The target is a thioredoxin domain-containing protein from Debaryomycetaceae.

Target sequence: MFVRTSLAKSIYPTRSYSVWNWFRGWARAPPMQHLVYPPPHSQFTTGNRIIDTWITETSELYPYLAVKQPLLLNFTYATEKDNKITQHLFDILSQQEKYPLKEDVYLVNILCDSQGGRELMMEYCVGSHIPCLVVLKKQLVVKTFPLDEEKHGEQDIIEMLKQI

Starting nanobody, numbered sequentially along the chain: QVQLVESGGGLVQPGGSLRLSCAASGIFDLIEFMGWYRQAPGKQRELVARSDSEGDTAYADSVKGRFTISRDNDKSTVYLQMNSLKPEDTAVYYCNIIYPDPETNRWKRSWGQGTQVTVSS

Predicted starting complex, target first:
Amino acid sequence: MFVRTSLAKSIYPTRSYSVWNWFRGWARAPPMQHLVYPPPHSQFTTGNRIIDTWITETSELYPYLAVKQPLLLNFTYATEKDNKITQHLFDILSQQEKYPLKEDVYLVNILCDSQGGRELMMEYCVGSHIPCLVVLKKQLVVKTFPLDEEKHGEQDIIEMLKQI
Amino acid sequence: QVQLVESGGGLVQPGGSLRLSCAASGIFDLIEFMGWYRQAPGKQRELVARSDSEGDTAYADSVKGRFTISRDNDKSTVYLQMNSLKPEDTAVYYCNIIYPDPETNRWKRSWGQGTQVTVSS
Repeated sequence: MFVRTSLAKSIYPTRSYSVWNWFRGWARAPPMQHLVYPPPHSQFTTGNRIIDTWITETSELYPYLAVKQPLLLNFTYATEKDNKITQHLFDILSQQEKYPLKEDVYLVNILCDSQGGRELMMEYCVGSHIPCLVVLKKQLVVKTFPLDEEKHGEQDIIEMLKQI
Repeated sequence: QVQLVESGGGLVQPGGSLRLSCAASGIFDLIEFMGWYRQAPGKQRELVARSDSEGDTAYADSVKGRFTISRDNDKSTVYLQMNSLKPEDTAVYYCNIIYPDPETNRWKRSWGQGTQVTVSS
């Protein structure tokens, strides 16, 4: 069983306390992580599925490897900057007017700052450029898209998805 | 405890054939995926072929038409027939299974120890 309270606990009280700065010897606190979620599936005008569970353990991905549709893995640190990309993905996949494909897909968010996230980055050959969108068909990597919130807006991501 | 026993690796000349097998033992209701990964020196481990519980198969582009995966669900065994072998197929080949554990309702993955395949003249 995964308990989200342990992640939230480590984010809020310990990160703001001066003891962390003392241990690291650094001048600045690291960027805060904030998990974001798609609109409820009932509001989707597409047949796409966005999985609500943020993957932090590798085995949490395994049920979704069984889907017949392409599986999109969004590798992200869930920082404010990274979440601009994640929100674009949510908007594109939930809205038929924006979604460029006829085939439905699944999207799973993977938290790179987690044990499962680090293991999956190694498995799917995701380098240091995060966020990164990896596309699986029948468990095989068919595309890898490094993404950057300053370079890739919503339309850029739409054009990338057309290549699936 | 789940154990995977691999066999069939070895040294062959280019153009040769090998047949790998992997028998899984343990408590299973159903093994959803049985497959083969490989790892060449200095490279990441990659999925070569997989078969789901319904017999649907998929292959990496580098091996399509040359490798054939098959499985025997009654024996919990997966096979990889490797034909027209090339030097670039040289790697350690790992058996892999993915299965739901009925006792915990969690999905699990298990790996074999690996078997060396060397293709060289």

All structures and binding effects described here are computed, not measured.

## Design 1: F33L/R50H

Problem: The starting nanobody is our template, the best design so far. Its Phe33 in CDR1 lies against target Leu65, Ala66 and Gln139, and its Arg50 in CDR2 hydrogen-bonds to the backbone of target Lys138. What does F33L/R50H do?

Solution: Computed binding hardly moves, so the template stays. Binder Leu33 keeps the same partners, His50 bonds to target Gln139, and Gln44 gains a bond to the backbone of target Met122. Binder Asp56 switches its salt bridge from target Lys138 to Lys68. Gains and losses may cancel.

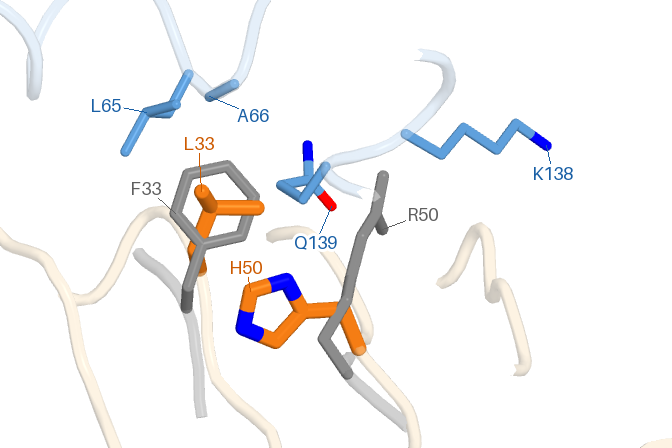
F33L/R50H beside target Leu65, Ala66, Lys138 and Gln139, with old side chains gray, new ones orange and target residues blue. Here and below, any dashes link polar atoms that lie close in one sampled model; the description keeps to bonds found in a majority of the models.

## Design 2: L30Y/K108Y

Problem: Leu30 in CDR1 has no lasting target contact, and Lys108 in CDR3 only grazes target Tyr62. How does L30Y/K108Y fare?

Solution: The modelled interaction gets stronger, and this becomes the template. Neither tyrosine adds a contact, but binder Arg109 gains a hydrogen bond to target Tyr62. The effect may be indirect, and neither mutation can be credited alone.

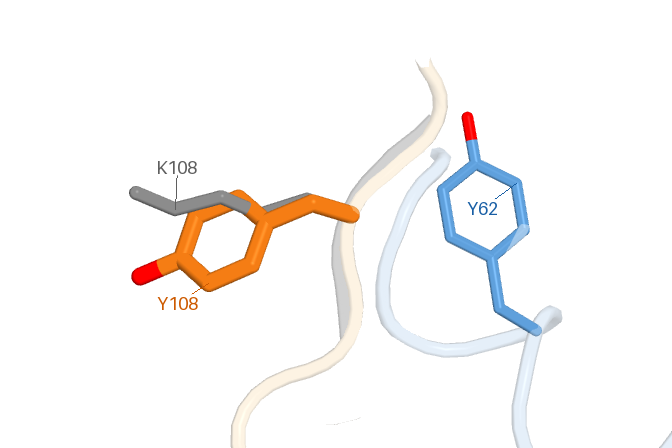
K108Y beside target Tyr62.

## Design 3: E32W/R109H

Problem: Glu32 in CDR1 touches target Ala66. Arg109 in CDR3 rests against and bonds to target Tyr62, and forms a salt bridge with target Glu123. What follows from E32W/R109H?

Solution: Computed binding goes down sharply, and no reliable bound structure emerges. Histidine is short and mostly neutral, so it probably cannot sustain the salt bridge, though the bulky tryptophan may also contribute.

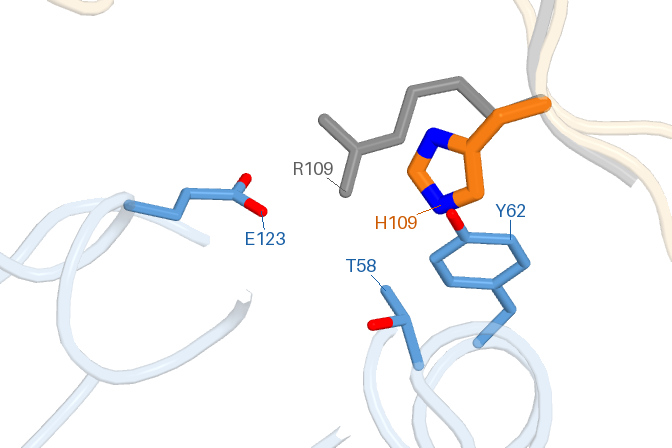
R109H laid onto the template's pose, with target Thr58, Tyr62 and Glu123.

## Design 4: D56G

Problem: Asp56 in CDR2 forms a salt bridge with Lys138 in a target loop. What happens when D56G removes the side chain?

Solution: The modelled interaction gets much weaker, leaving the binder's placement uncertain. Losing the charge pair is a likely cause, and glycine may also loosen CDR2.

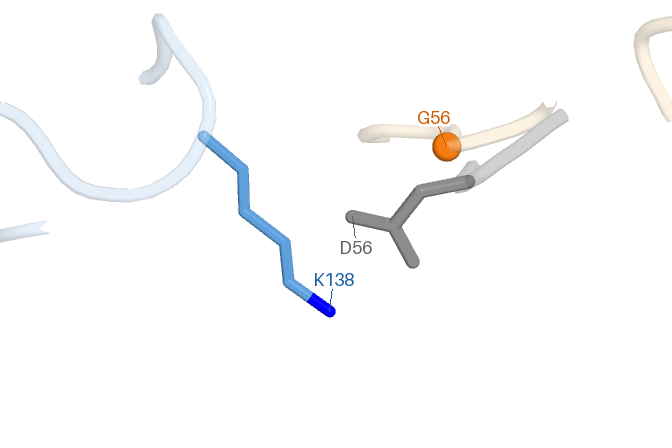
D56G beside target Lys138.

## Design 5: D56Q/I98W

Problem: Binder Asp56 pairs with target Lys138, while Ile98 in CDR3 sits against Tyr62 on a target helix. What do you expect of D56Q/I98W?

Solution: There is a large fall in computed binding, with no dependable pose. Glutamine lacks the negative charge and tryptophan may crowd the helix, but their effects cannot be separated.

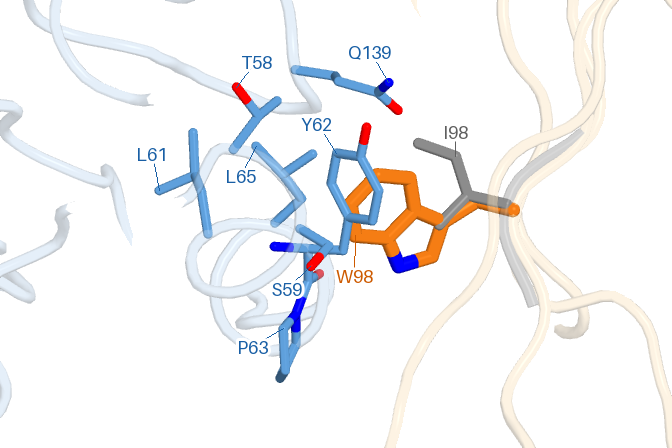
I98W laid onto the template's pose, with target residues including Tyr62, Pro63 and Leu65.

## Design 6: A58W/Y108W

Problem: Ala58 in CDR2 lies against target Lys138, and binder Tyr108 brushes target Tyr62. Where does A58W/Y108W take us?

Solution: Computed binding drops steeply, and the complex cannot be modelled with confidence. Tryptophan may not fit where alanine did, although the mutation at 108 could share the blame.

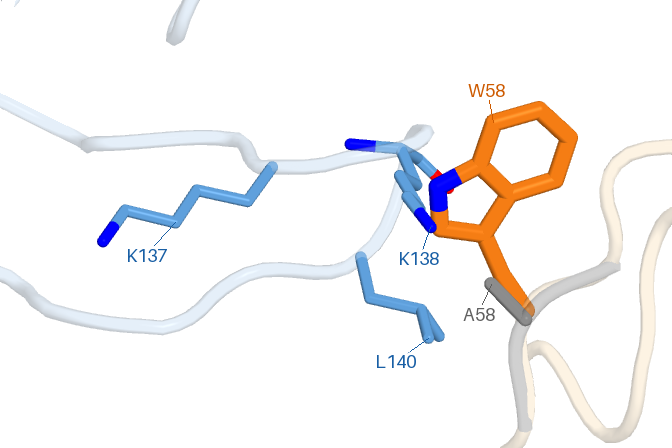
A58W laid onto the template's pose, with target Lys137, Lys138 and Leu140.

## Design 7: F33L

Problem: Binder Phe33 contacts target Leu65, Ala66 and Gln139. What does F33L do by itself?

Solution: Computed binding goes up, and the mutation joins the template. Leucine keeps those partners, while binder Arg50 adds a hydrogen bond to target Gln139 and binder Asp56 adds a salt bridge to target Lys68. A smaller hydrophobic side chain may let CDR2 settle closer. R50H perhaps masked this benefit in design 1, though that template was different.

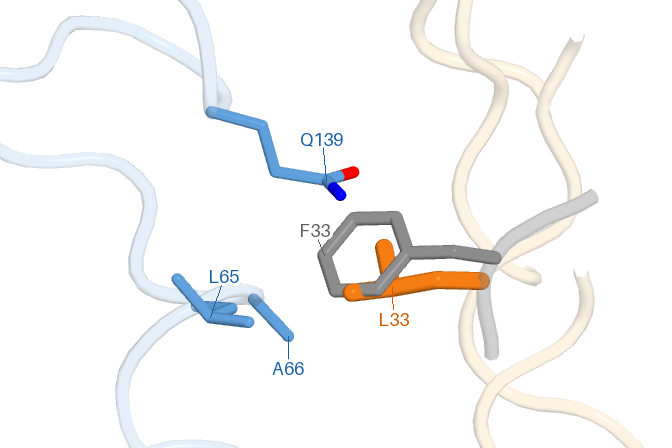
F33L beside target Leu65, Ala66 and Gln139.

## Design 8: N105G

Problem: Asn105 in CDR3 makes no persistent contact with the target. Does N105G matter?

Solution: The modelled interaction is essentially unchanged, and the template stays. Glycine finds no partner either, which suggests that this side chain contributes little.

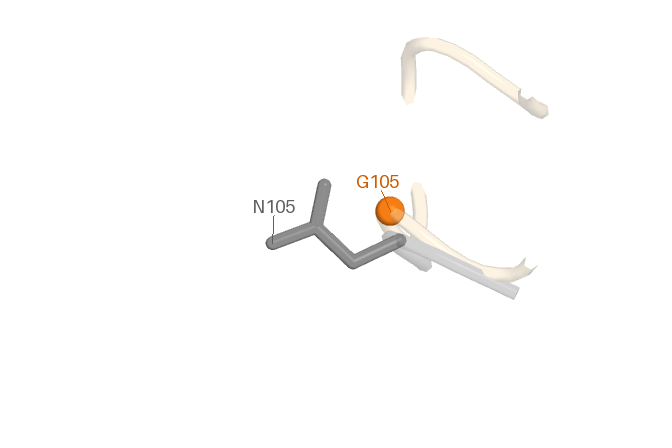
N105G, with no target residue near enough to draw.

## Design 9: L33Q/W107Y

Problem: Binder Leu33 meets target Leu65, Ala66 and Gln139, and Trp107 in CDR3 covers target Tyr62 and Pro63. What comes of L33Q/W107Y?

Solution: The modelled interaction is far weaker, with no trustworthy pose. Both mutations reduce the nonpolar surface offered to this largely hydrophobic helical patch, so either could be responsible.

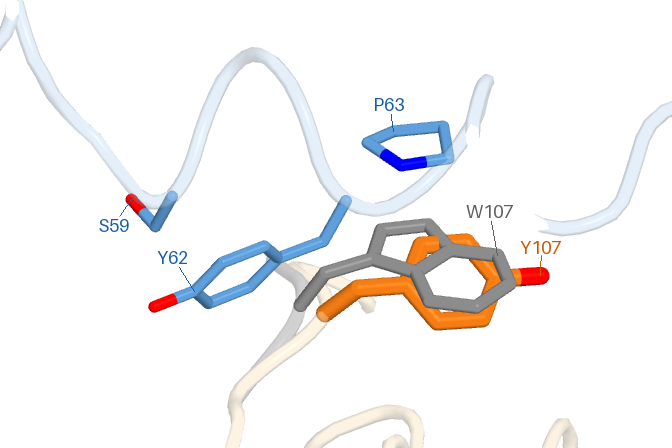
W107Y laid onto the template's pose, with target Ser59, Tyr62 and Pro63.

## Design 10: Y30S/E32Q

Problem: In CDR1, Tyr30 has no regular target partner and Glu32 touches target Ala66. How does Y30S/E32Q compare?

Solution: Computed binding holds about level, and the template is kept. Neither new residue makes a lasting contact, so the touch on target Ala66 appears dispensable, as does the ring at binder position 30.

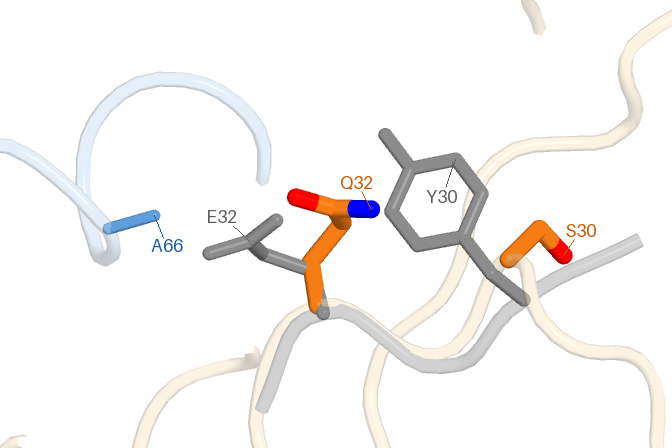
Y30S/E32Q with target Ala66.

## Design 11: R109N

Problem: Binder Arg109 engages target Tyr62 and Glu123, both in helices. What is the effect of R109N?

Solution: Computed binding goes down. Asparagine still touches target Tyr62 but loses the hydrogen bond to it and the salt bridge to target Glu123. Binder Asp56 also lets go of target Lys68. Arginine's reach and charge both seem useful here.

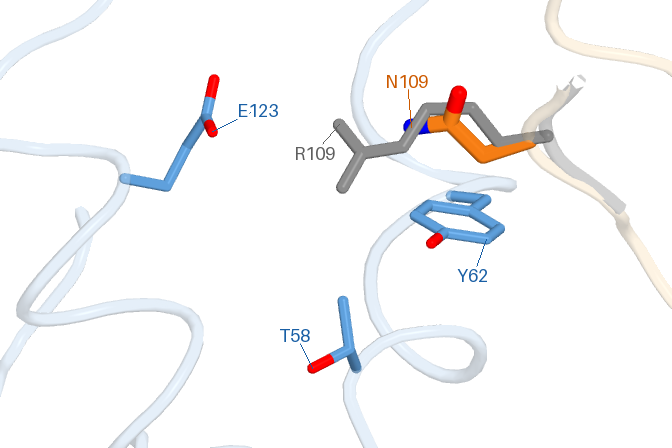
R109N beside target Thr58, Tyr62 and Glu123.

## Design 12: E54D

Problem: Glu54 in CDR2 forms a salt bridge with Lys68 in a target loop. What if E54D shortens it?

Solution: Little changes in the modelled interaction, so the template stands. Aspartate makes the same bridge, suggesting that either length of acid serves.

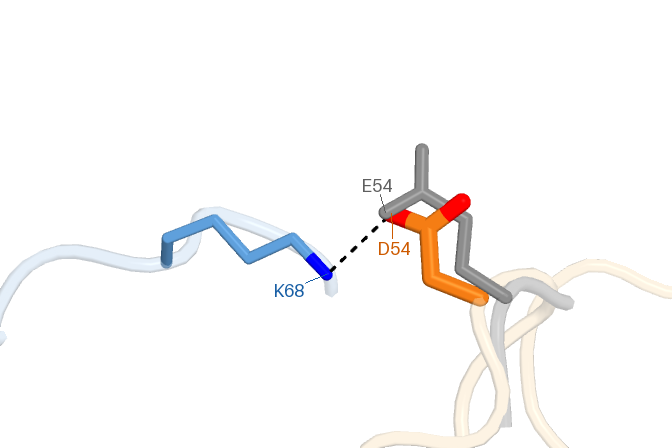
E54D beside target Lys68.

## Design 13: Y59I

Problem: Tyr59 in CDR2 only skims target Leu140. What does Y59I bring?

Solution: Computed binding stays about the same, and the mutation is not kept. Isoleucine is just as peripheral. Binder Ala58 now touches target Leu140, apparently to little effect.

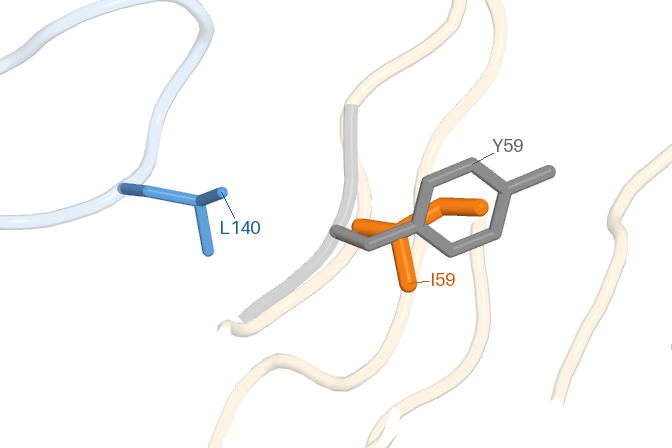
Y59I beside target Leu140.

## Design 14: D52T/R109H

Problem: Asp52 in CDR2 pairs with target Lys68, and binder Arg109 holds target Tyr62 and Glu123. How does D52T/R109H turn out?

Solution: The modelled interaction weakens greatly, and no pose is convincing. Salt bridges are probably lost at both sites. Design 3 also carries R109H, so the cost of D52T itself is unknown.

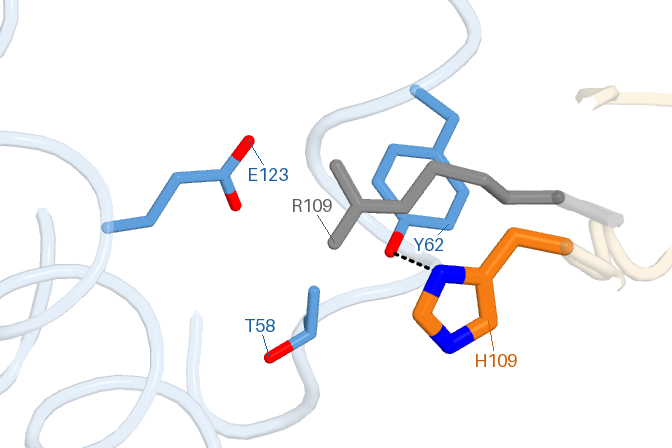
R109H with target Thr58, Tyr62 and Glu123.

## Design 15: D56R/Y108L

Problem: Binder Asp56 now bridges target Lys68 and Lys138, while binder Tyr108 lightly touches target Tyr62. What would you predict for D56R/Y108L?

Solution: Computed binding goes far down, without a reliable structure to inspect. A positive charge between the target's lysines is probably repelled, though Y108L may play a part.

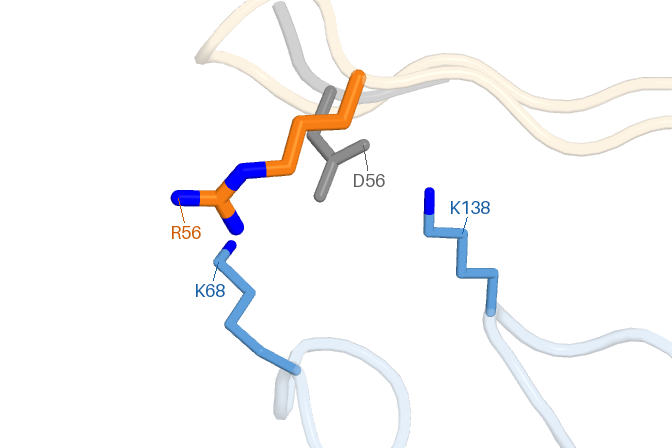
D56R with target Lys68 and Lys138.

## Design 16: R50G/D56V

Problem: Binder Arg50 hydrogen-bonds to the target's Gln139 and Lys138 backbone, and binder Asp56 pairs with target Lys68 and Lys138. What results from R50G/D56V?

Solution: The modelled interaction becomes much weaker. Glycine has no steady contact, valine merely rests against target Lys138, and binder Arg109 loses its hydrogen bond to target Tyr62. Stripping polar contacts from CDR2 likely explains the fall.

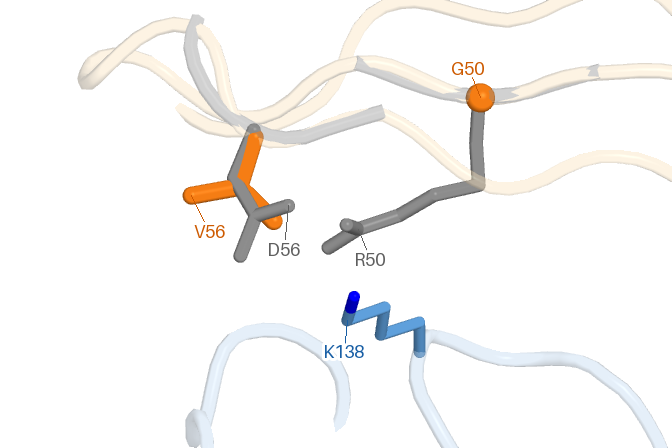
R50G/D56V beside target Lys138, with the old binder laid onto the new pose.

## Design 17: R50Y

Problem: Binder Arg50 both lies against and bonds to target Lys138 and Gln139. What does R50Y change?

Solution: Computed binding goes down. Tyrosine touches both residues but bonds to neither. Binder Asp56 loses its hold on target Lys138, and binder Arg109 its hydrogen bond to target Tyr62. Position 50 seems to need hydrogen bonding, which histidine still supplies in design 1.

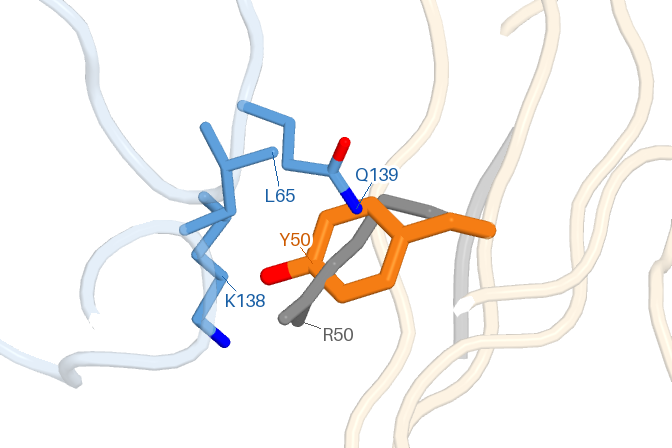
R50Y beside target Leu65, Lys138 and Gln139.

## What the target wants

The best overall is design 7, carrying L30Y/F33L/K108Y. Its computed binding is far stronger than that of the starting nanobody, and its interface is confidently predicted.

Final sequence: QVQLVESGGGLVQPGGSLRLSCAASGIFDYIELMGWYRQAPGKQRELVARSDSEGDTAYADSVKGRFTISRDNDKSTVYLQMNSLKPEDTAVYYCNIIYPDPETNRWYRSWGQGTQVTVSS

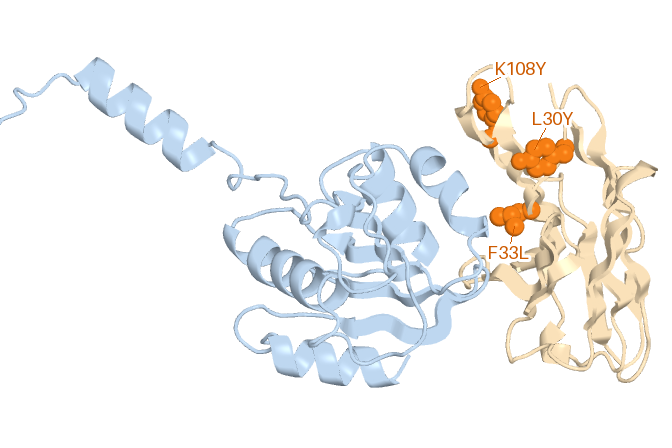
The final complex, with the target pale blue, the binder pale orange and side chains that differ from the start as orange spheres.

The predictions favor acidic residues at binder positions 52, 54 and 56, facing target Lys68 and Lys138. The case is clearest for Asp56, while position 54 accepts either acid. They also favor arginine at 50, bonding to the target's Lys138–Gln139 loop, and at 109, reaching target Tyr62 and Glu123.

Against the target's helical patch from Tyr62 to Ala66, the models prefer leucine to phenylalanine at binder position 33. Binder Ile98 and Trp107 complete this nonpolar contact, though neither is varied alone. Framework Gln44 and Leu47 also touch the target but are untested. The tyrosines at binder positions 30 and 108 help when introduced together, with little direct contact.

The predictions argue against removing or reversing the charge at binder position 56, and against giving up the polar bonds at 50 and 109. More tentatively, since the evidence comes from paired mutations, they disfavor tryptophan at 32, 58 or 98 and a polar residue at 33.